Student: The target is a type II toxin-antitoxin system RelE/ParE family toxin from a Candidatus Woesearchaeota archaeon.

Target sequence: MFSLELSSHAIRFLNKADKALAKRIMERIKRLTENPYPSEMVRIENRKEKVYRIRVGDYRVLYTVDLPIIYILDIDKRESIYHK

Starting antibody Fv: VH: EVQLVQSGAEVKKPGESLKISCKGSGYTNPYYLIGWVRQMPGKGLEWMGIILLAYGETRYSPSFQGQVTISADKSISTAYLQWSSLKASDTAMYYCARFGKNYPSLEFWGQGTLVTVSS VL: DIVMTQSPDSLAVSLGERATINCKSSQSLYRIVNGKNDLAWYQQKPGQPPKLLIYWASTRASGVPDRFSGSGSGTDFTLTISSLQAEDVAVYYCQQLVSPPFTFGQGTKVEIK

Folding the sequences together gives this model.
Amino acid sequence: MFSLELSSHAIRFLNKADKALAKRIMERIKRLTENPYPSEMVRIENRKEKVYRIRVGDYRVLYTVDLPIIYILDIDKRESIYHK
Amino acid sequence: EVQLVQSGAEVKKPGESLKISCKGSGYTNPYYLIGWVRQMPGKGLEWMGIILLAYGETRYSPSFQGQVTISADKSISTAYLQWSSLKASDTAMYYCARFGKNYPSLEFWGQGTLVTVSS
Amino acid sequence: DIVMTQSPDSLAVSLGERATINCKSSQSLYRIVNGKNDLAWYQQKPGQPPKLLIYWASTRASGVPDRFSGSGSGTDFTLTISSLQAEDVAVYYCQQLVSPPFTFGQGTKVEIK
């Protein structure tokens, strides 16, 4: 099993989210501790660092893997189509 | 039941190469982590590094980076620890261990491989 | 690196008496993400590989007798053997699992007095 580290931004997001949303996101993040490279993950191509993304409903979770630690970098709503 | 079976004891001379193995059985998840731990004679436990067996991704303790190579063959559920050139100071017991499924710990341990490097 | 320091280095205890082993970390082992302290305790009997006793500082691993208990939080942790048995003669190690390298304490040898 991998260990999780959450950034301060991710912690603040989860603390402000309603309980149902926070629970859903945390359950999905915990599944990364069994497999950090699930088939639905996307590697962010335009970065030197190996940054990955998964989706939870309308939200996206950015993370890195520094074996055996998974760093949750950010949680936000899907990017605006204007800038994506 | 989870079992880790290591290769047998080795007696080597300085400068020789060596590759020891740790074969796992009894688990259904290919995404497990195998760690290596050194115990020098009469001394404590030292964490050497880990490998994610399914992908071959490794992490080393800084003290062992560049000193050993950790590798795997996922088709036979086996992790390896190897030296390109052994030193007398490599004389130790070497354990492999699997990280816990649900909590951070070294939950299952191999029986150990004694490596003796005599001048 | 997180330094793990055990005390005492050795301990002699009469059969049926309490043995207490301390482990101190140079940094907090408390993890906000799970509300646990990522500290494990291991037993290594002579001629044997280590065996997991305690994880998350205070949770006994499967098959570990009730006389073994772990306590503590943050930087200070304790392994207690409430009633020492002959088969408990071993070296005991703490290990932090917060940040690589996942360092061990130096070990505490427990003997029968």

Tutor: All structures and binding effects here are predictions from modelled interfaces, not measurements.

Student: Numbering each chain sequentially, what does VL R31->F do?

Tutor: This CDR-L1 arginine forms a salt bridge with target E5 and hydrogen-bonds to the backbone of target L4. The variant scores below the starting design, our template. No reliable pose emerges, but phenylalanine's side chain can supply neither interaction.

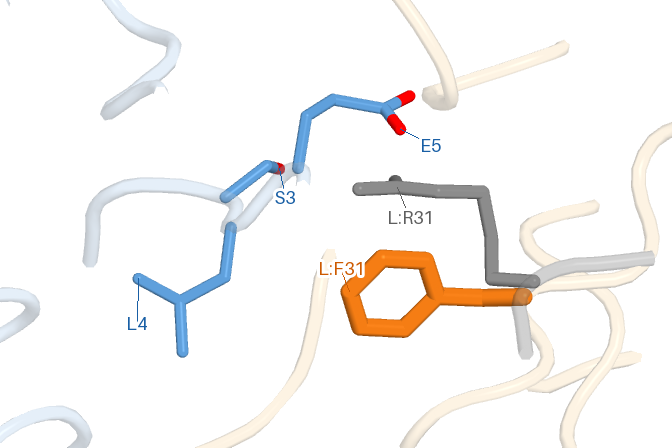
VL R31->F overlaid on the template's pose near target S3, L4 and E5, with the old side chain gray, the new one orange and the target blue. Only one of the repeated predictions is pictured each time, with dashes for its possible hydrogen bonds; some don't hold up in repeat predictions, and the text doesn't count them.

Student: And VH L33->W, in CDR-H1?

Tutor: The leucine rests against target M1, F2 and L67. Tryptophan is predicted to weaken binding. Its placement is uncertain, though the large ring may crowd this nonpolar patch.

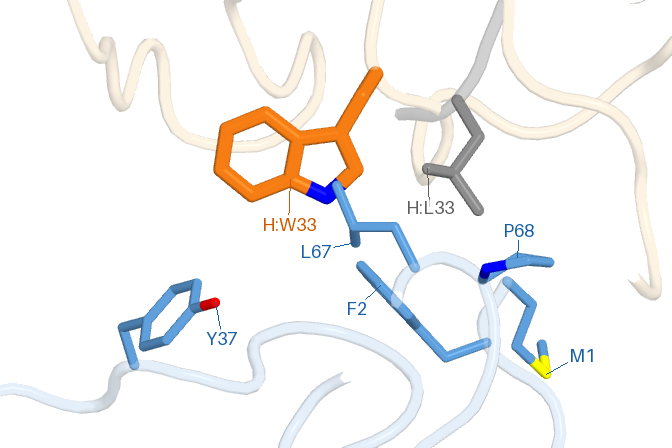
VH L33->W with target M1, F2, Y37, L67 and P68.

Student: What about VH I50->T?

Tutor: In CDR-H2, I50 lies against the target's L67 and P68 loop. Predicted affinity falls. There is no dependable pose, but smaller, more polar threonine probably covers that hydrophobic loop less well.

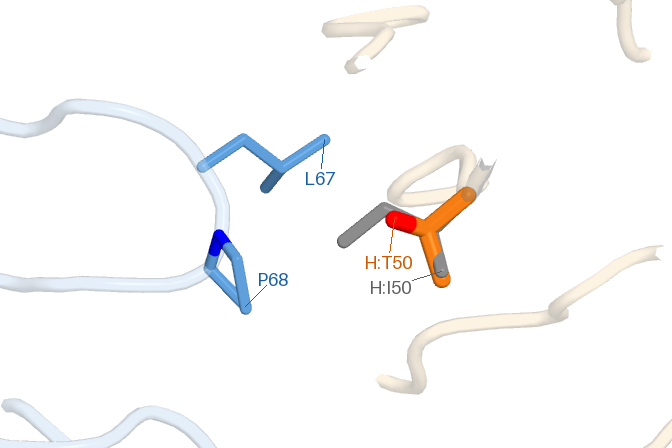
VH I50->T overlaid on the template's pose beside target L67 and P68.

Student: How does VH R59->K fare?

Tutor: This CDR-H2 arginine pairs with target D66, touches target L67 and hydrogen-bonds to its backbone. The variant scores level with the template, so arginine stays. Lysine loses the backbone bond but retains the salt bridge and packing, suggesting those matter more.

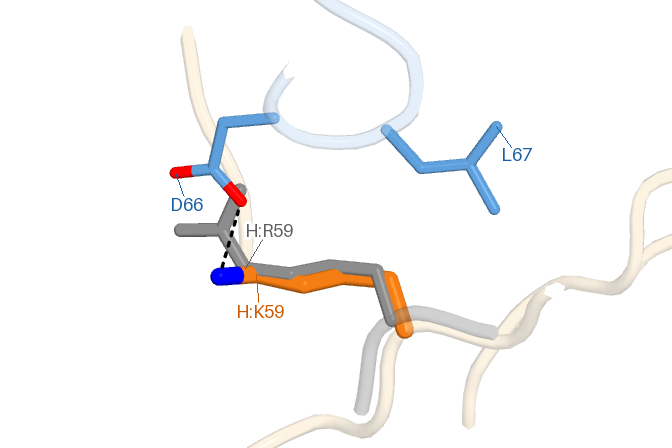
VH R59->K beside target D66 and L67.

Student: What happens with VL V98->F, in CDR-L3?

Tutor: The valine only grazes target E5 and I69. Phenylalanine is expected to enhance affinity, and this variant becomes the template. The ring is just as peripheral, but VH L33 gains packing with target P68, VH E57 with target Y37, and VH R59 with target D66. VH R59 and VL R31 lose their bonds to the target backbone. Any benefit seems indirect.

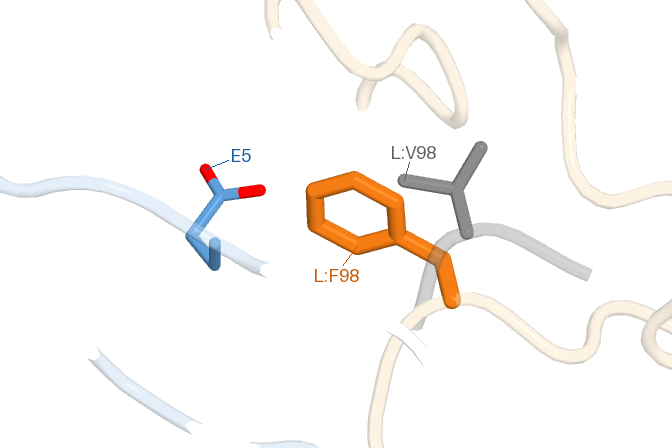
VL V98->F near target E5.

Student: And VH L33->Y?

Tutor: The leucine now contacts target F2, L67 and P68. Tyrosine scores below the template, although it keeps those partners and adds target M1. As with tryptophan, an aromatic ring may fit awkwardly despite its reach.

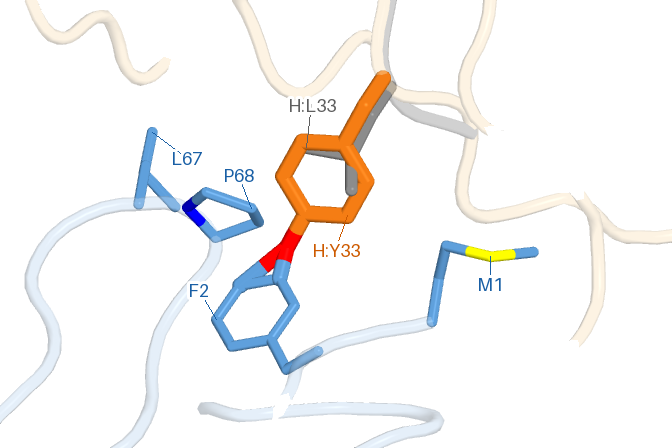
VH L33->Y among target M1, F2, L67 and P68.

Student: What does VH Y103->M do in CDR-H3?

Tutor: The tyrosine hardly reaches target M1. Predicted affinity is essentially unchanged, and the template stands. Methionine is equally marginal, and VH Y55 loses a hydrogen bond to target N35 without evident cost.

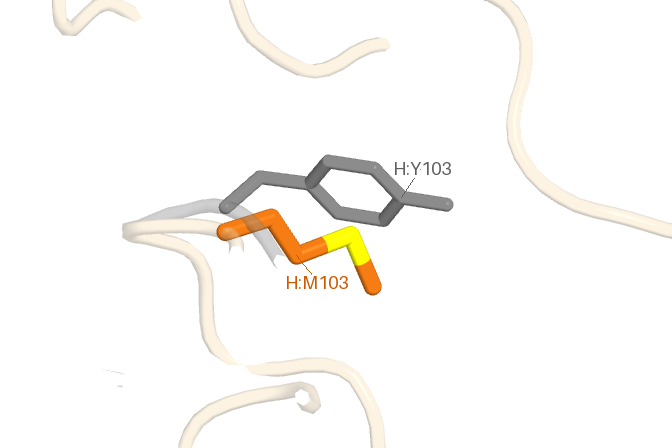
VH Y103->M, with no target residue close enough to draw.

Student: How about VH R59->S?

Tutor: The arginine lies along target D66 and L67, salt-bridging the aspartate. Serine is predicted to weaken binding greatly, and the pose is unresolved. Since lysine is tolerated, this site probably needs a long, positive side chain.

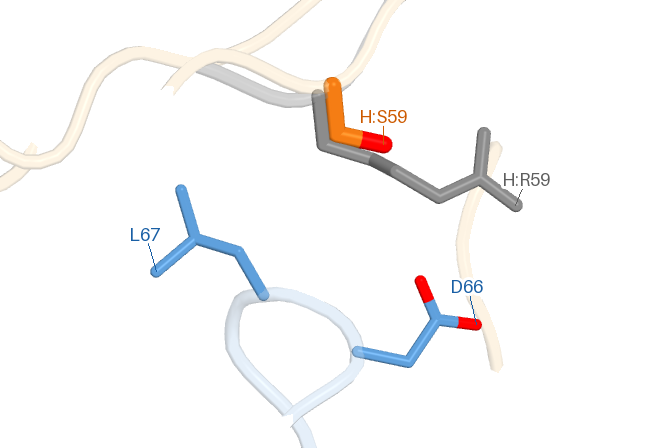
VH R59->S overlaid on the template's pose near target D66 and L67.

Student: And VH L33->D?

Tutor: This replaces the leucine against target F2, L67 and P68. Predicted affinity falls sharply. No trustworthy pose results, but burying a carboxylate among nonpolar groups would strip away its water with little compensation.

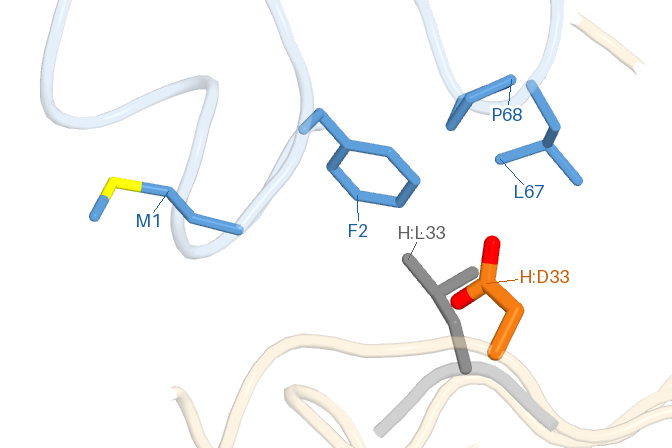
VH L33->D with target M1, F2, L67 and P68.

Student: What about VL R31->D?

Tutor: Here the arginine pairs with target E5 and leans on target I69. The variant scores far below the template. Its geometry is uncertain, but reversing the charge probably turns attraction to E5 into repulsion.

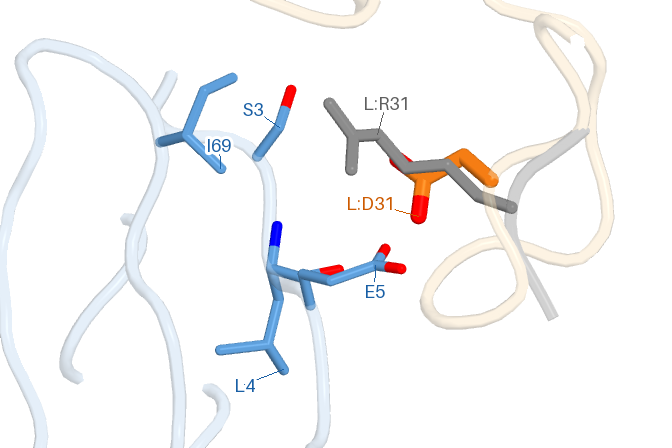
VL R31->D overlaid on the template's pose near target S3, L4, E5 and I69.

Student: How does VH P104->Y turn out?

Tutor: This CDR-H3 proline just brushes target S3. Tyrosine leaves predicted affinity about the same and is not kept. It packs against target F2, S3 and P68, and VL R31 gains a hydrogen bond to S3. However, VH Y55 loses its bond to target N35, and VH E57 its packing with target Y37, so the changes may cancel.

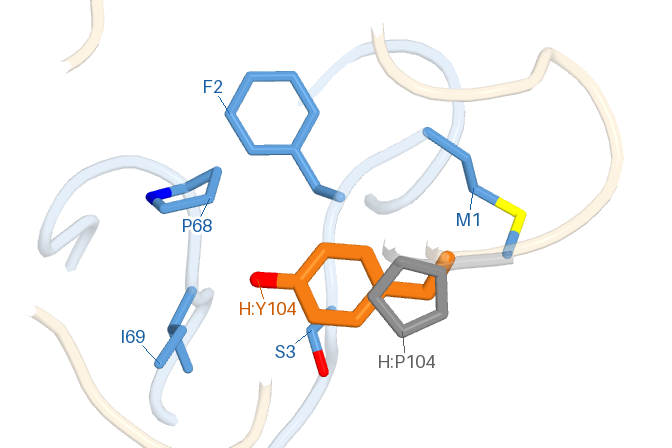
VH P104->Y among target M1, F2, S3, P68 and I69.

Student: And VH Y103->N?

Tutor: Again, the tyrosine scarcely meets target M1. Asparagine is predicted to strengthen binding and joins VL F98 in the template. It too makes little contact. VH R59 regains its bond to the backbone of target L67 but loses packing with target D66, as VH E57 does with target Y37. These shifts don't clearly explain why asparagine helps when methionine does not.

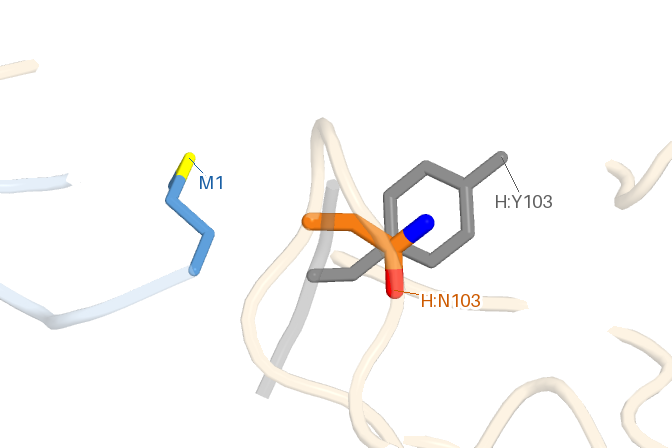
VH Y103->N near target M1.

Student: What does VH G100->I do?

Tutor: This CDR-H3 glycine makes a backbone-to-backbone hydrogen bond with target M1. Isoleucine is expected to reduce affinity. The bond disappears and contact with M1 becomes faint, perhaps because a branched side chain prevents the close approach glycine allows.

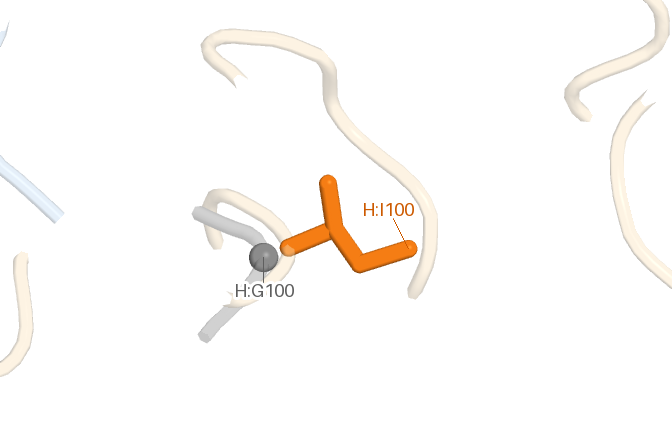
VH G100->I, with no target residue near enough to show.

Student: What about VL R31->H?

Tutor: The template's arginine holds its salt bridge to target E5. With histidine, predicted affinity falls steeply. It packs against target L4 and hydrogen-bonds to its backbone, but the salt bridge is gone, and VH L33 loses target P68. Histidine is shorter and mostly neutral, so all the substitutions here point to the importance of the charge pair.

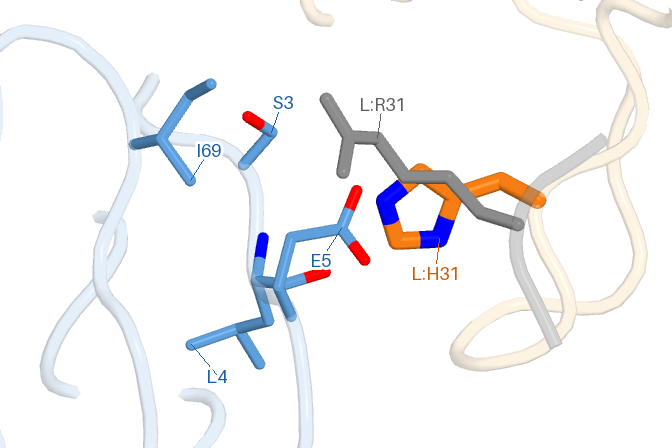
VL R31->H beside target S3, L4, E5 and I69.

Student: And VL F102->L, in CDR-L3?

Tutor: The phenylalanine sits against target P68. Leucine scores above the template and is carried forward. It keeps that contact, while VH L52 gains packing with target P36, VH E57 packs against target Y37, and VH Y55 bonds to the Y37 backbone. VH L33 loses target L67 and P68, and VH R59 its backbone bond. The smaller side chain may let CDR-H2 settle toward the target's N35 to Y37 loop.

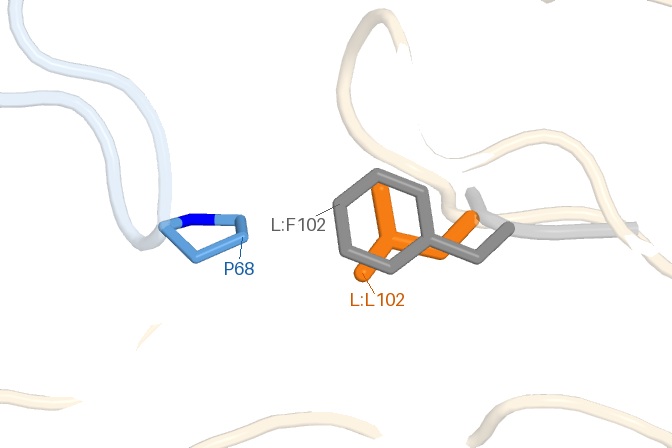
VL F102->L beside target P68.

Student: How does VH Y55->R compare?

Tutor: This CDR-H2 tyrosine lies against target Y37 and hydrogen-bonds to its backbone and to target N35. Predicted affinity holds steady, so tyrosine stays. Arginine keeps the packing without those bonds, suggesting they are dispensable. Elsewhere, VH L33 regains target P68, while packing is lost between VH L52 and target P36, VH E57 and target L67, and VL R31 and target I69.

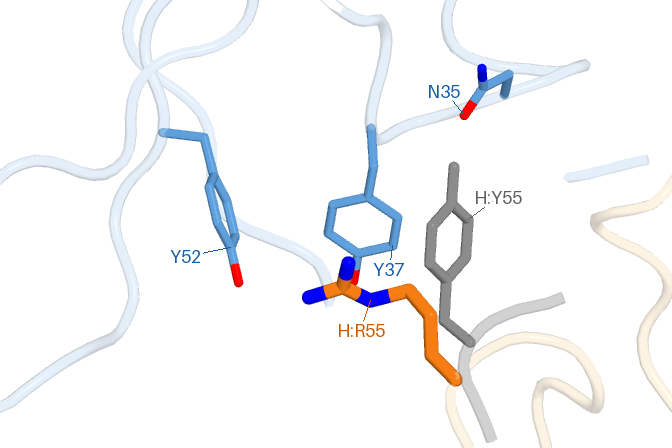
VH Y55->R near target N35, Y37 and Y52.

Student: Which design is best overall?

Tutor: The one combining VH Y103->N / VL V98->F / VL F102->L. It scores far above the start, with a confidently modelled interface.

Its sequence: VH: EVQLVQSGAEVKKPGESLKISCKGSGYTNPYYLIGWVRQMPGKGLEWMGIILLAYGETRYSPSFQGQVTISADKSISTAYLQWSSLKASDTAMYYCARFGKNNPSLEFWGQGTLVTVSS VL: DIVMTQSPDSLAVSLGERATINCKSSQSLYRIVNGKNDLAWYQQKPGQPPKLLIYWASTRASGVPDRFSGSGSGTDFTLTISSLQAEDVAVYYCQQLFSPPLTFGQGTKVEIK

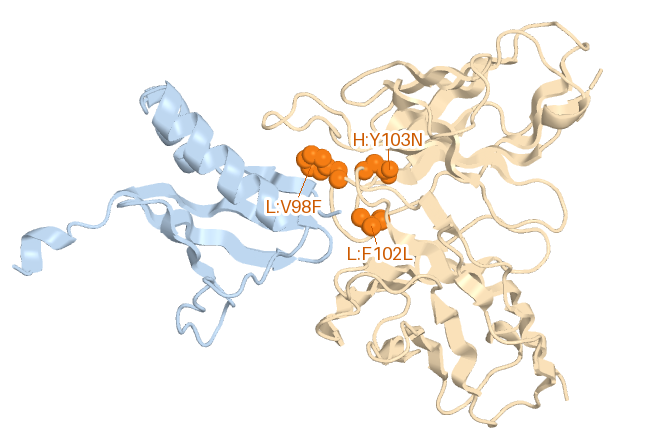
The final complex, with the target pale blue, the binder pale orange and the substituted side chains as orange spheres.

Student: So what does this target want from a binder?

Tutor: The predictions favor long, positive side chains facing its acidic strand residues: arginine at VL 31 for E5, and arginine or lysine at VH 59 for D66. Target F2, L67 and P68 suit aliphatic partners, with leucine at VH 33 and VL 102 and isoleucine at VH 50. Glycine at VH 100 preserves the backbone bond to target M1, and CDR-H2 covers the target's N35 to Y37 loop, with some latitude at VH 55. At the periphery, phenylalanine at VL 98 and asparagine at VH 103 are favored, apparently indirectly.

The predictions argue against losing either positive charge, putting aromatics or aspartate at VH 33, threonine at VH 50, or bulk at VH 100. Extra contacts alone do not ensure higher predicted affinity.